# Reading a nanobody interface on a sawfly UXT homolog

The surface this nanobody covers combines a helical face, where leucines sit among lysines and arginines, with a neighboring patch of largely hydrophobic strands and a short loop. It belongs to the Protein UXT homolog from Neodiprion. All structures and binding outcomes here come from computation, and none has been checked by experiment.

Target sequence: MDPFIAKKVVQFETYVNEVLREDLRKLESKLNEKNLETAEYLQLKSTISTLQSMPSEANNGFKTKLDIGNNFYVQAVIEDSSMVLLDVGLGHFVEFTLDEAVVVINLRLKLLDRQVKNLREESAKTKAHIKLILMSIMELQGMK

Starting nanobody: EVQLVESGGGLVQAGGSLRLSCVASGIDEDDIFMAWYRQPPGNERDWVATISDFLTVYADSVKGRFTVSRDNAKNTLYLQMNSLEPEDTATYYCWDYDAEIWGQGTLVTVSS

Predicted complex (target, then binder):
């Protein structure tokens, strides 16, 4: 094998394995985290929607009995009237009415959707880059 | 790339007023979701206020004294601080929920 070609193959392999595959791993980890967070907010939103649709009289009798999956926040609301504690960042929880909580959750979901789309796009670009470099390595090794 | 730059901090006497600015670049102007935080000397960063297109909320300690606003044309978030107290002394930071980034902060010192 031409020493120049061998050096280029090593450079391409190093770049793929140490830079691009690591970048991809980080993107996919962050994407998974964002997807999990999205699922948690969707579940909470569904739970709050159920609480909002209950008649006033049922709400008064139901306040202490509903267990809805995101237990800490909803049980606090049930005990403390129709209020929900939501994290507004860095572990700072603020009390919201059910209507306000839905607004905040919808804003969070909108941002998460955009963040997920961006991460998927960057992941696809990184995957394509890896494939092109691997094809280039195969061509260089086949030229000898 | 999103960048946030706070300014307008300084020394002010108790009872005075100050307006902080946070200039944002690379932000999508249609989706405002931002916050002000502050870090008192020797303490952890505390939440001050959050603003979006639909909702503005304040920490209890600043309600009625602080107002958050935005100039859409300048892509600038403001914090109007009135009736300042010595306990308001802190480095003030803006935060963008979408980009998940902080500004560098601006120091506010309230003397008694």
């Amino acid at each position: 094998m031409d020493p120049f070609i061998a050096k280029k193959v090593v450079q391409f392999e190093t770049y793929v394995n140490e830079v691009l595959r690591e970048d991809l791993r980080k993107l996919e980890s962050k994407l998974n985290e964002k997807n999990l967070e999205t699922a948690e907010y969707l579940q909470l939103k569904s739970t709050i929607s159920t609480l909002q649709s209950m008649p006033s009289e049922a709400n008064n009798g139901f306040k202490t009995k509903l267990d809805i999956g995101n237990n800490f926040y909803v049980q606090a609301v049930i005990e403390d009237s129709s209020m929900v504690l939501l994290d507004v960042g860095l572990g700072h929880f603020v009390e919201f009415t059910l209507d306000e909580a839905v607004v905040v959750i919808n804003l969070r979901l909108k941002l998460l959707d955009r963040q997920v789309k961006n991460l998927r796009e960057e992941s696809a670009k990184t995957k394509a880059h890896i494939k092109l470099i691997l094809m280039s390595i195969m061509e260089l090794q086949g030229m000898k | 790339e999103v960048q946030l730059v706070e300014s307008g901090g300084g020394l002010v006497q108790a009872g005075g007023s100050l307006r902080l600015s946070c200039v944002a670049s690379g932000i999508d102007e249609d989706d405002i979701f931002m916050a002000w935080y502050r870090q008192p000397p020797g303490n952890e960063r505390d939440w001050v206020a959050t603003i979006s297109d639909f909702l503005t909320v304040y920490a209890d300690s600043v309600k009625g004294r602080f107002t958050v606003s935005r100039d859409n044309a300048k892509n600038t978030l403001y914090l109007q601080m009135n009736s300042l107290e010595p306990e308001d002394t802190a480095t003030y930071y803006c935060w963008d929920y979408d980009a998940e980034i902080w500004g560098q902060g601006t120091l506010v010192t309230v003397s008694s």

Numbering runs sequentially along each chain, without an antibody numbering scheme. At the start, the binder's framework residues Tyr37, Trp47 and Trp102 cover target Val88, Leu90, His92 and Val94, while its CDR loops reach the helix carrying Leu107, Leu111 and Arg114. Each candidate is built on the running best and compared with it.

## Candidate 1

Changing Asp53 to Leu and Phe54 to Asp in CDR2, plus Tyr97 to Lys in CDR3, is predicted to be deleterious. Binder Asp53 has no stable partner, but Phe54 rests against target Val103 and Leu107, and Tyr97 lies along Arg108 and hydrogen-bonds to the Val88 backbone. Losing both rings may be costly, although the variant cannot be placed reliably enough to tell. The starting design stays.

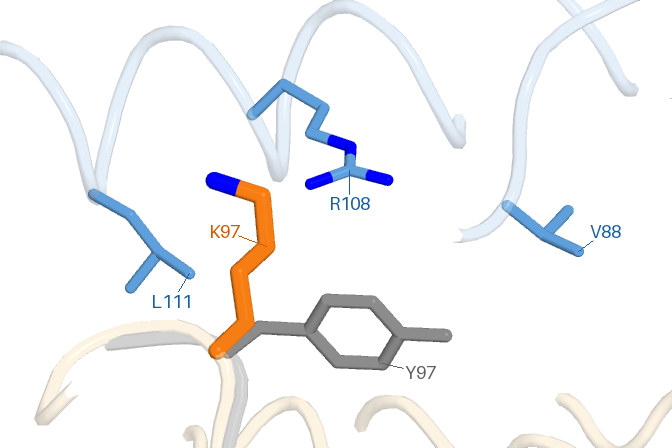
Tyr97 to Lys is overlaid on the earlier pose near target Val88, Arg108 and Leu111, with the old side chain gray, the new one orange and the target blue. Only one of the repeated predictions is pictured each time, with dashes for its possible hydrogen bonds; the discussion ignores those that don't recur across predictions.

## Candidate 2

With Phe33 to Leu in CDR1 and Asp98 to Asn in CDR3, computed binding goes down. Binder Phe33 covers target Leu107, Arg108 and Leu111, while Asp98 forms a salt bridge with Arg114. Asn keeps the shape of Asp without its charge, a plausible handicap beside a basic helix. No dependable pose emerges to separate the two effects, and neither substitution is kept.

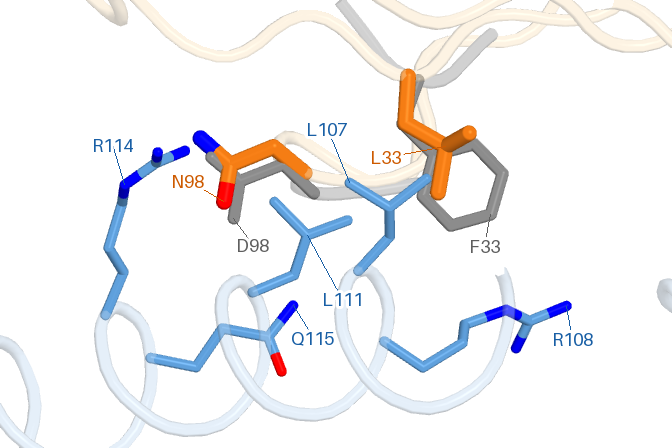
Phe33 to Leu and Asp98 to Asn are shown with target Leu107, Arg108, Leu111, Arg114 and Gln115.

## Candidate 3

Phe33 to Gln, paired with Glu100 to Asp in CDR3, lowers computed binding. The first removes the binder's ring from target Leu107 and Leu111, and the second shortens the acid that reaches target Lys34. The variant's position is uncertain, so its new contacts are unknown. The starting design remains the running best.

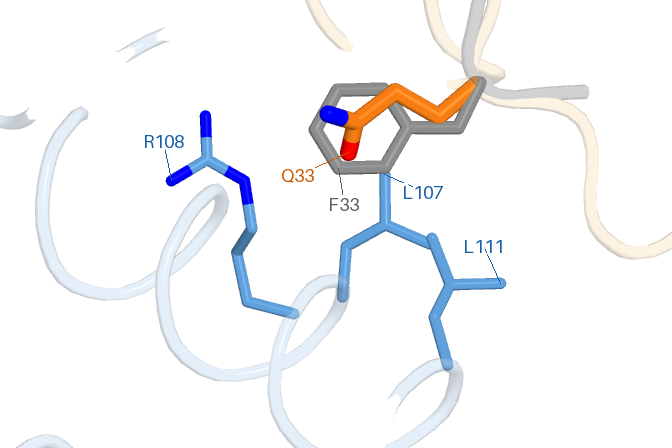
Phe33 to Gln is shown beside target Leu107, Arg108 and Leu111.

## Candidate 4

Phe33 to Gln together with Tyr97 to Arg is predicted to be beneficial. Binder Gln33 retains only the Leu111 contact of the old ring. Arg97 gives up tyrosine's hydrogen bond to target Val88, but lies against Val88, Arg108 and Leu111 and makes a backbone hydrogen bond to Gln115. Elsewhere, binder Thr50 bonds to the Val88 backbone and Trp95 settles against target Gly89 and Leu90.

That broader fit may outweigh the repulsion between Arg97 and target Arg108. Since Gln33 also appears in candidate 3, its companion seems to matter. Both substitutions carry forward.

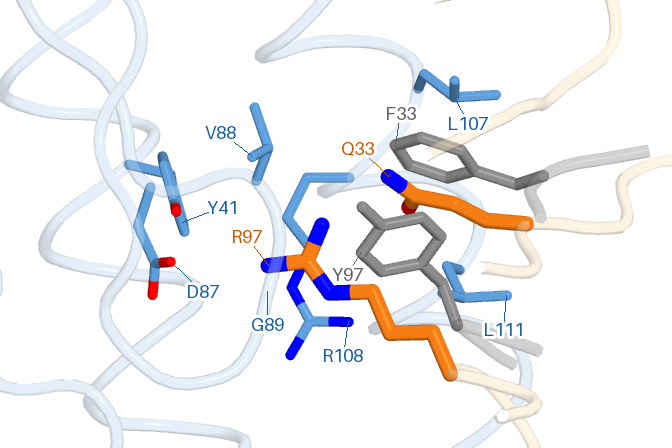
Tyr97 to Arg and Phe33 to Gln are shown among target Tyr41, Asp87, Val88, Arg108 and Leu111.

## Candidate 5

Asp53 to Leu plus Glu100 to Asp sends computed binding sharply down. Binder Asp53 still lacks a steady partner, whereas Glu100 now pairs with target Lys30 and Lys34. A shorter acid might struggle to reach them at this stage, but without a trustworthy pose that is a guess. Candidate 4 stays in place.

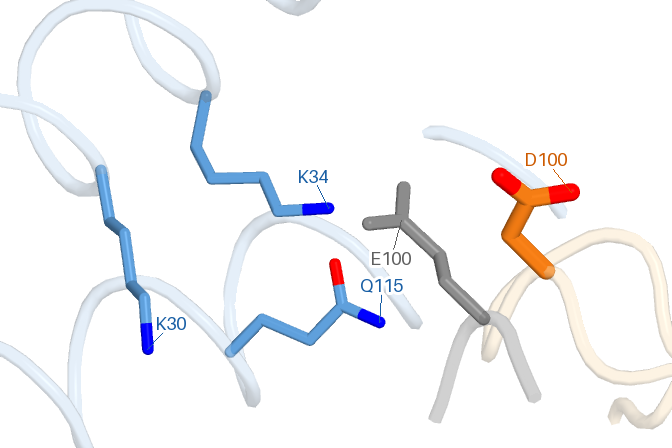
Glu100 to Asp is shown with target Lys30, Lys34 and Gln115.

## Candidate 6

Gln33 to Tyr, Leu55 to Asn, Val57 to Gly and Asp98 to Tyr are together predicted to be strongly deleterious. In CDR2, binder Leu55 and Val57 cover target Val94, Phe96 and Val104, a greasy patch that Asn and Gly are poorly suited to bury. The tyrosines add bulk where Gln33 and Asp98 meet target Leu111, and the Asp98 charge facing Arg114 disappears. The complex is too uncertain to assign blame, and the set is dropped.

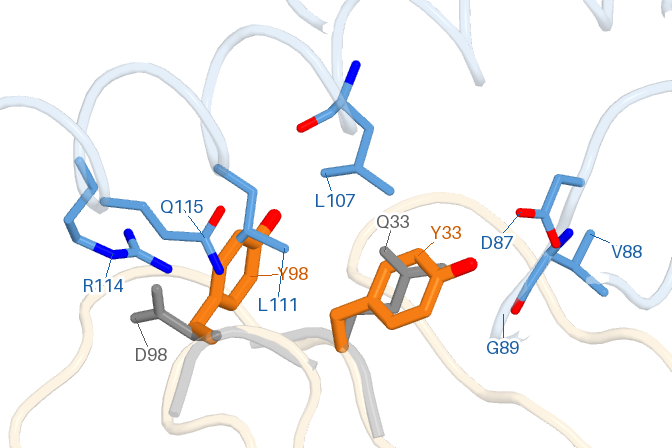
Asp98 to Tyr and Gln33 to Tyr are overlaid on the earlier pose near target Val88, Leu107, Leu111 and Arg114.

## Candidate 7

Computed binding goes up with Ser52 to Leu, Phe54 to Asp and Val57 to Ile, all in CDR2. Binder Ser52 only grazes target Leu107, whereas Leu52 nestles against both Val104 and Leu107. Ile57 keeps valine's contacts with target Val94 and Phe96 and extends to Val88. Asp54 finds no lasting partner, but the ring it replaces was by now just brushing target Val103.

Fuller hydrophobic coverage is the likely gain, even though binder Leu55 leaves target Phe96. This becomes the running best.

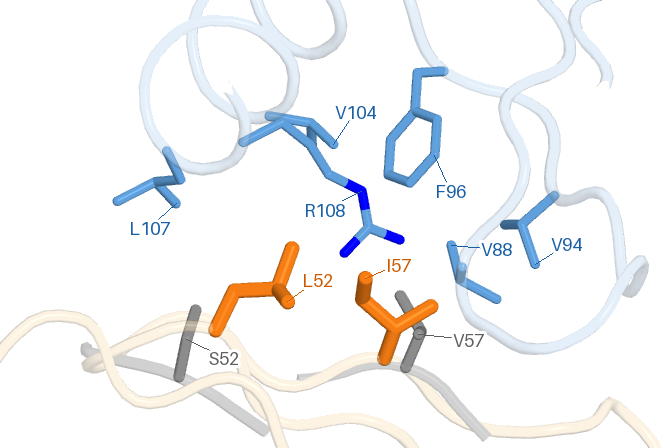
Val57 to Ile and Ser52 to Leu are shown with target Val88, Val94, Phe96, Val104 and Leu107.

## Candidate 8

Trp95 to Gly and Asp98 to Tyr, both in CDR3, produce a large fall in computed binding. Gly removes the binder's indole ring from target Leu90, and Tyr replaces an acid that pairs with Arg114 and hydrogen-bonds to Gln115. Either loss could matter, and no reliable arrangement is found. Candidate 7 is retained.

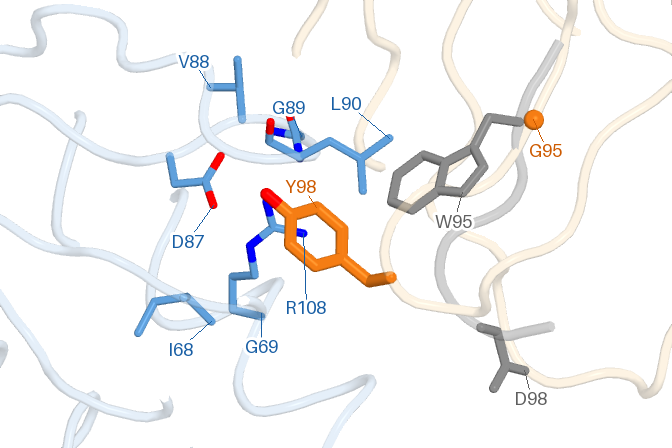
Asp98 to Tyr and Trp95 to Gly are overlaid on the earlier pose near target Val88, Gly89, Leu90 and Arg108.

## Candidate 9

The combination of Leu52 to Val and Asp53 to Tyr is predicted to be deleterious. The shorter Val52 keeps target Val104 but loses Leu107, while Tyr53 simply inherits the Leu107 contact of Asp53. In CDR1, binder Asp30 takes over a salt bridge to target Arg114 from Asp28, and Asp31 loses its packing against Lys110. Reduced reach at position 52 may contribute. Neither substitution carries forward.

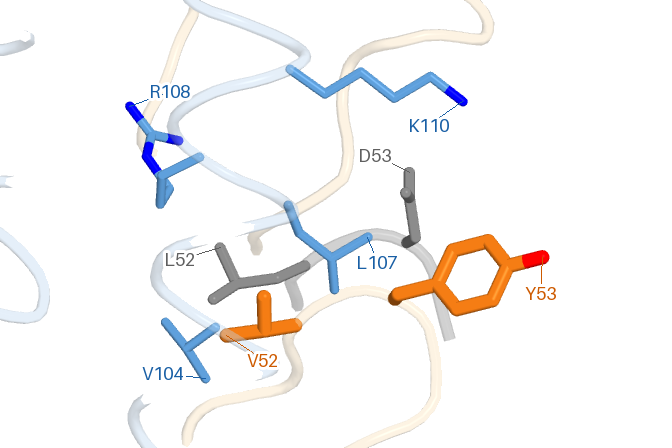
Leu52 to Val and Asp53 to Tyr are shown with target Val104, Leu107, Arg108 and Lys110.

## Candidate 10

For Asp28 to Glu, Gln33 to Gly and Asp98 to Trp, computed binding drops steeply. Binder Glu28 loses the salt bridge to target Arg114. Gly33 cannot make glutamine's hydrogen bonds to Arg108 and the Leu107 backbone. Trp98 spreads across target Leu111, Arg114 and Asn118, but gives up its position's salt bridge to Arg114, and binder Asp31 loses that pairing too.

Extra buried surface apparently cannot repay these polar losses. The running best is unchanged.

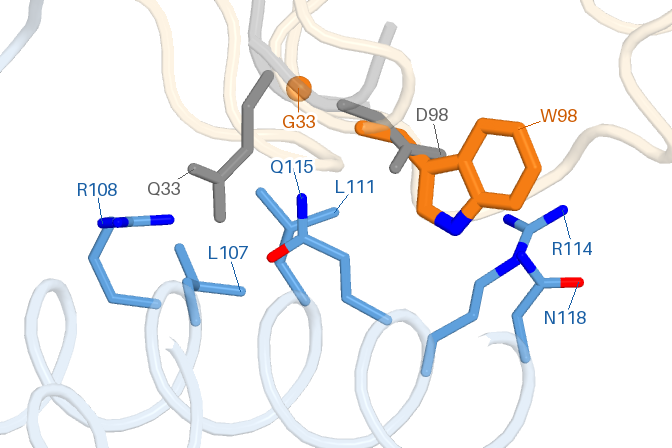
Asp98 to Trp and Gln33 to Gly are shown with target Leu107, Arg108, Leu111, Arg114 and Asn118.

## Candidate 11

Asp30 to Tyr in CDR1, with Asp53 to Leu, is predicted to be beneficial. Binder Tyr30 makes only glancing contact with the helix, much like the Asp before it. Leu53 keeps target Leu107 and adds Lys110, whose long hydrocarbon stem can suit a leucine. Binder Asp31 releases Lys110, while Arg97 gains a salt bridge to target Glu37 and Asp98 gains one to Lys34.

Leu53 also appears in candidates 1 and 5, so any benefit probably depends on context, perhaps the neighboring Leu52. Both substitutions enter the running best.

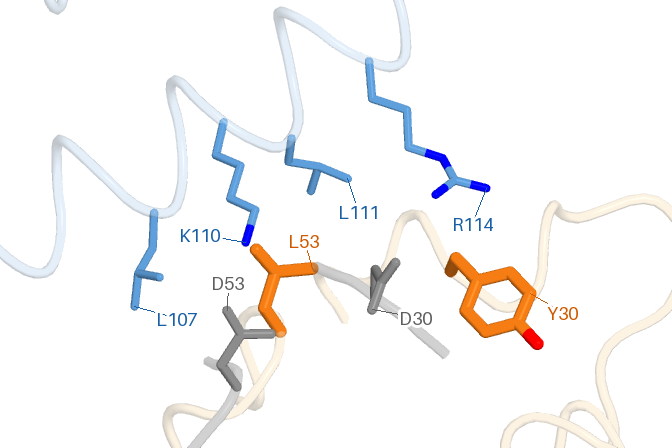
Asp53 to Leu and Asp30 to Tyr are shown with target Leu107, Lys110, Leu111 and Arg114.

## Candidate 12

Tyr30 to Asp, Asp31 to Glu and Leu55 to Met bring computed binding down. Binder Asp30 gains a backbone hydrogen bond to target Arg114. The longer Glu31 hydrogen-bonds to Asn118 but loses the Arg114 salt bridge and the Gln115 contact. Met55 touches target Val104 and Leu107 just as Leu did, and binder Gln33 slips away from Arg108. The lost charge pair is one possible cause. Candidate 11 stands.

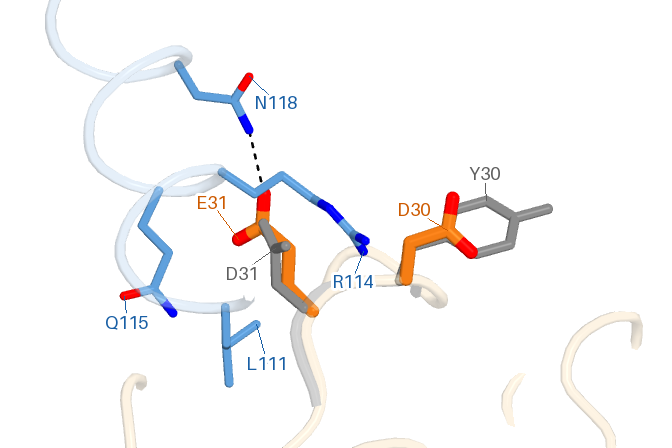
Asp31 to Glu and Tyr30 to Asp are shown with target Leu111, Arg114, Gln115 and Asn118.

## Candidate 13

Ile57 to Thr with Arg97 to His is predicted to be highly deleterious. Thr puts a hydroxyl where binder Ile57 meets target Phe96. His is shorter than Arg and mostly uncharged, so it is unlikely to maintain the salt bridge to target Glu37. These remain inferences because the variant has no well-defined pose, and it is set aside.

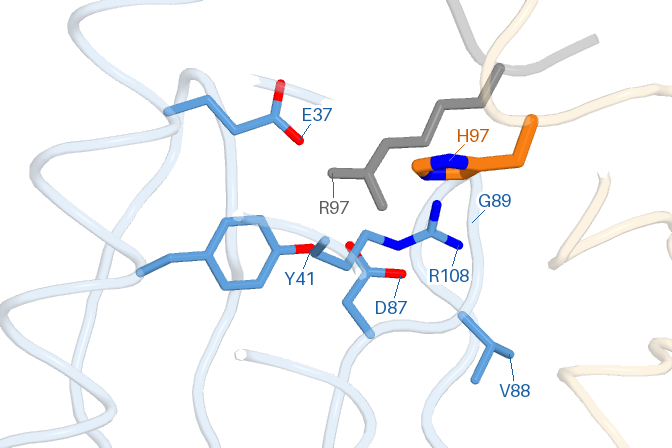
Arg97 to His is shown among target Glu37, Tyr41, Asp87 and Arg108.

## Candidate 14

Computed binding goes far down after Ile32 to Val, Leu53 to Phe, Leu55 to Asp and Glu100 to Gln. Binder Ile32 and Glu100 make little or no contact by now. The two leucines, however, cover target Val104, Leu107 and Lys110, where Asp55 would bring charge onto a hydrophobic patch and Phe53 might crowd it. The modelled placement is too doubtful to confirm either idea, and nothing is kept.

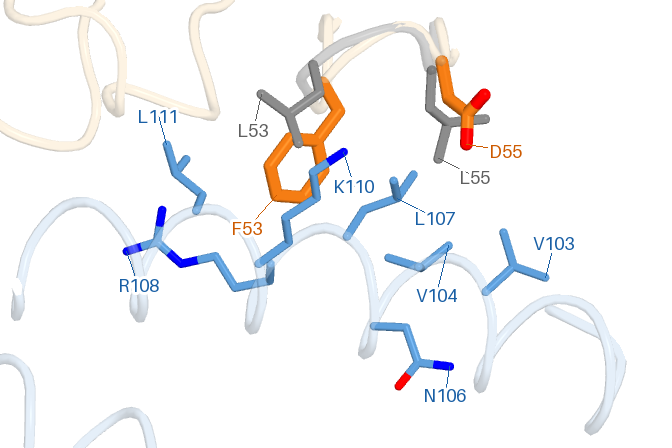
Leu53 to Phe and Leu55 to Asp are overlaid on the earlier pose near target Val104, Leu107, Lys110 and Leu111.

## Candidate 15

Glu29 to Ile, Tyr30 to Asp, Ile32 to Tyr and Ala99 to Asn raise computed binding. Binder Asp30 now makes a salt bridge and a backbone hydrogen bond to target Arg114, while Asp28 lets go of it. Tyr32 lies against Gln115, where Ile only skimmed Leu111. Binder Leu52 and Leu53 both gain target Leu111, although Asp31 loses it.

Positions 29 and 99 have no steady contacts before or after, so their role is unexplained. Unlike in candidate 12, Asp30 sits beside an unchanged Asp31, which may help CDR1 fit the helix. All four substitutions carry forward.

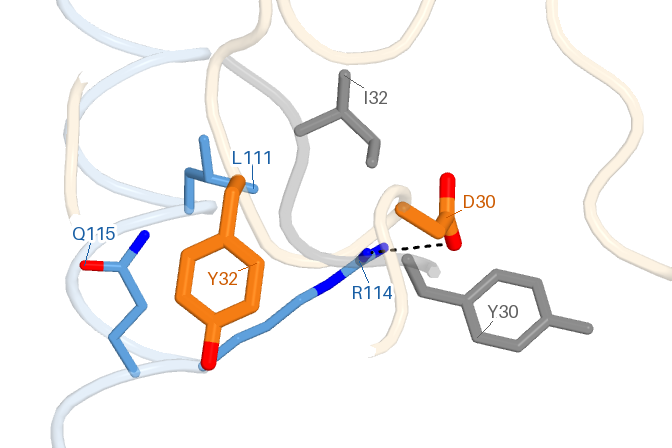
Tyr30 to Asp and Ile32 to Tyr are shown with target Leu111, Arg114 and Gln115.

## Candidate 16

Asp30 to Glu and Asp98 to Glu are jointly predicted to be deleterious. Binder Glu30 loses both polar links to target Arg114. Glu98 keeps a salt bridge to Arg108, but loses the one to Lys34 and the hydrogen bond to Gln115. With charge unchanged, the extra methylene groups probably misplace the carboxylates. Candidate 15 stays.

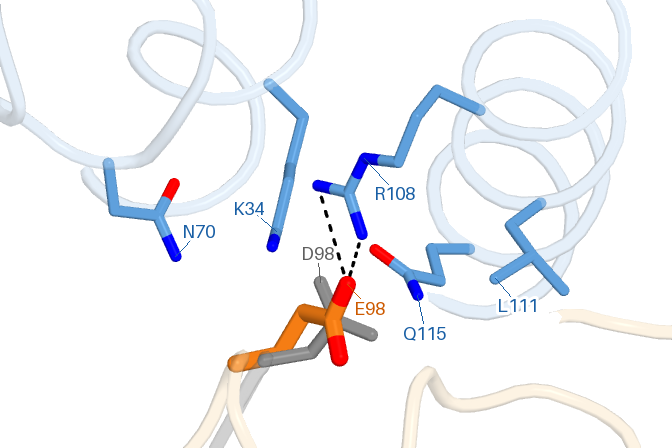
Asp98 to Glu is shown with target Lys34, Arg108, Leu111 and Gln115.

## Candidate 17

Leu52 to Ile with Glu100 to Asp is predicted to be neutral. Binder Ile52 keeps target Leu107 and Leu111 but loses Arg108. Position 100 has no stable partner either way, which may explain why Asp is tolerated here. Binder Gln33 gains a hydrogen bond to the target Val88 backbone, while Asp98 loses Lys34 and Arg97 no longer packs against Arg108. The changes seem to balance, and the running best is kept.

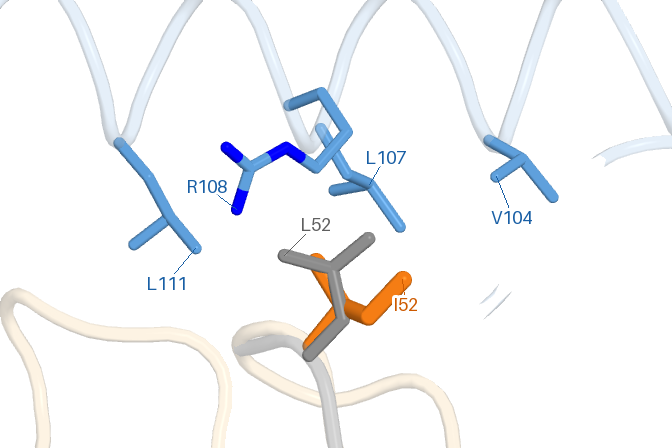
Leu52 to Ile is shown with target Val104, Leu107, Arg108 and Leu111.

## The resulting design

Candidate 15 is the best overall, with a confidently modelled interface and predicted binding far above that of the start.

Final sequence: EVQLVESGGGLVQAGGSLRLSCVASGIDIDDYQMAWYRQPPGNERDWVATILLDLTIYADSVKGRFTVSRDNAKNTLYLQMNSLEPEDTATYYCWDRDNEIWGQGTLVTVSS

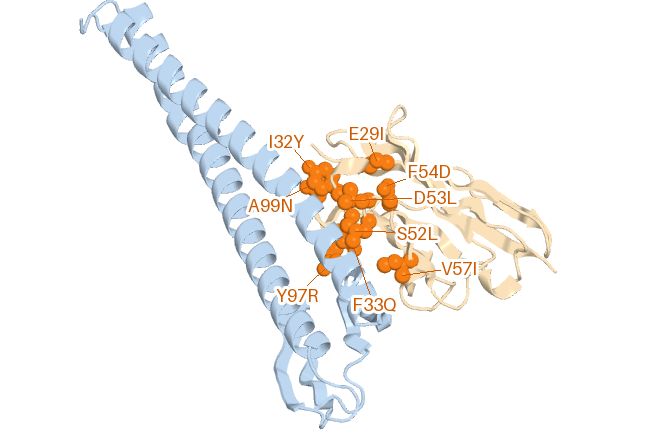
The final complex shows the target in pale blue and the binder in pale orange, with side chains that differ from the start as orange spheres.

## What this target wants from a binder

The predictions favor aliphatic side chains in CDR2. Binder Leu52, Leu53 and Leu55 cover the helix around target Val104, Leu107 and Leu111, and Ile57 meets Phe96. Binder Tyr37, Trp47, Trp95 and Trp102 supply aromatic cover for the patch around target Val88 and Leu90, although only Trp95 among them is varied.

At the charged edge, the predictions favor short acids: binder Asp30 and Asp31 facing target Arg114, and Asp98 facing Lys34, Arg108 and Gln115. Binder Gln33 hydrogen-bonds to target Arg108, Tyr32 rests against Gln115, and Arg97 reaches Tyr41 and the Asp87 backbone despite the positive charge nearby.

Computed binding falls in candidates that replace Asp98, lengthen the CDR1 acids, put aromatic rings at binder position 53, make positions 55 or 57 polar, or strip Gln33 or Trp95 to glycine. Those are the changes to avoid, with the caution that each comes bundled with other substitutions and none is tested alone.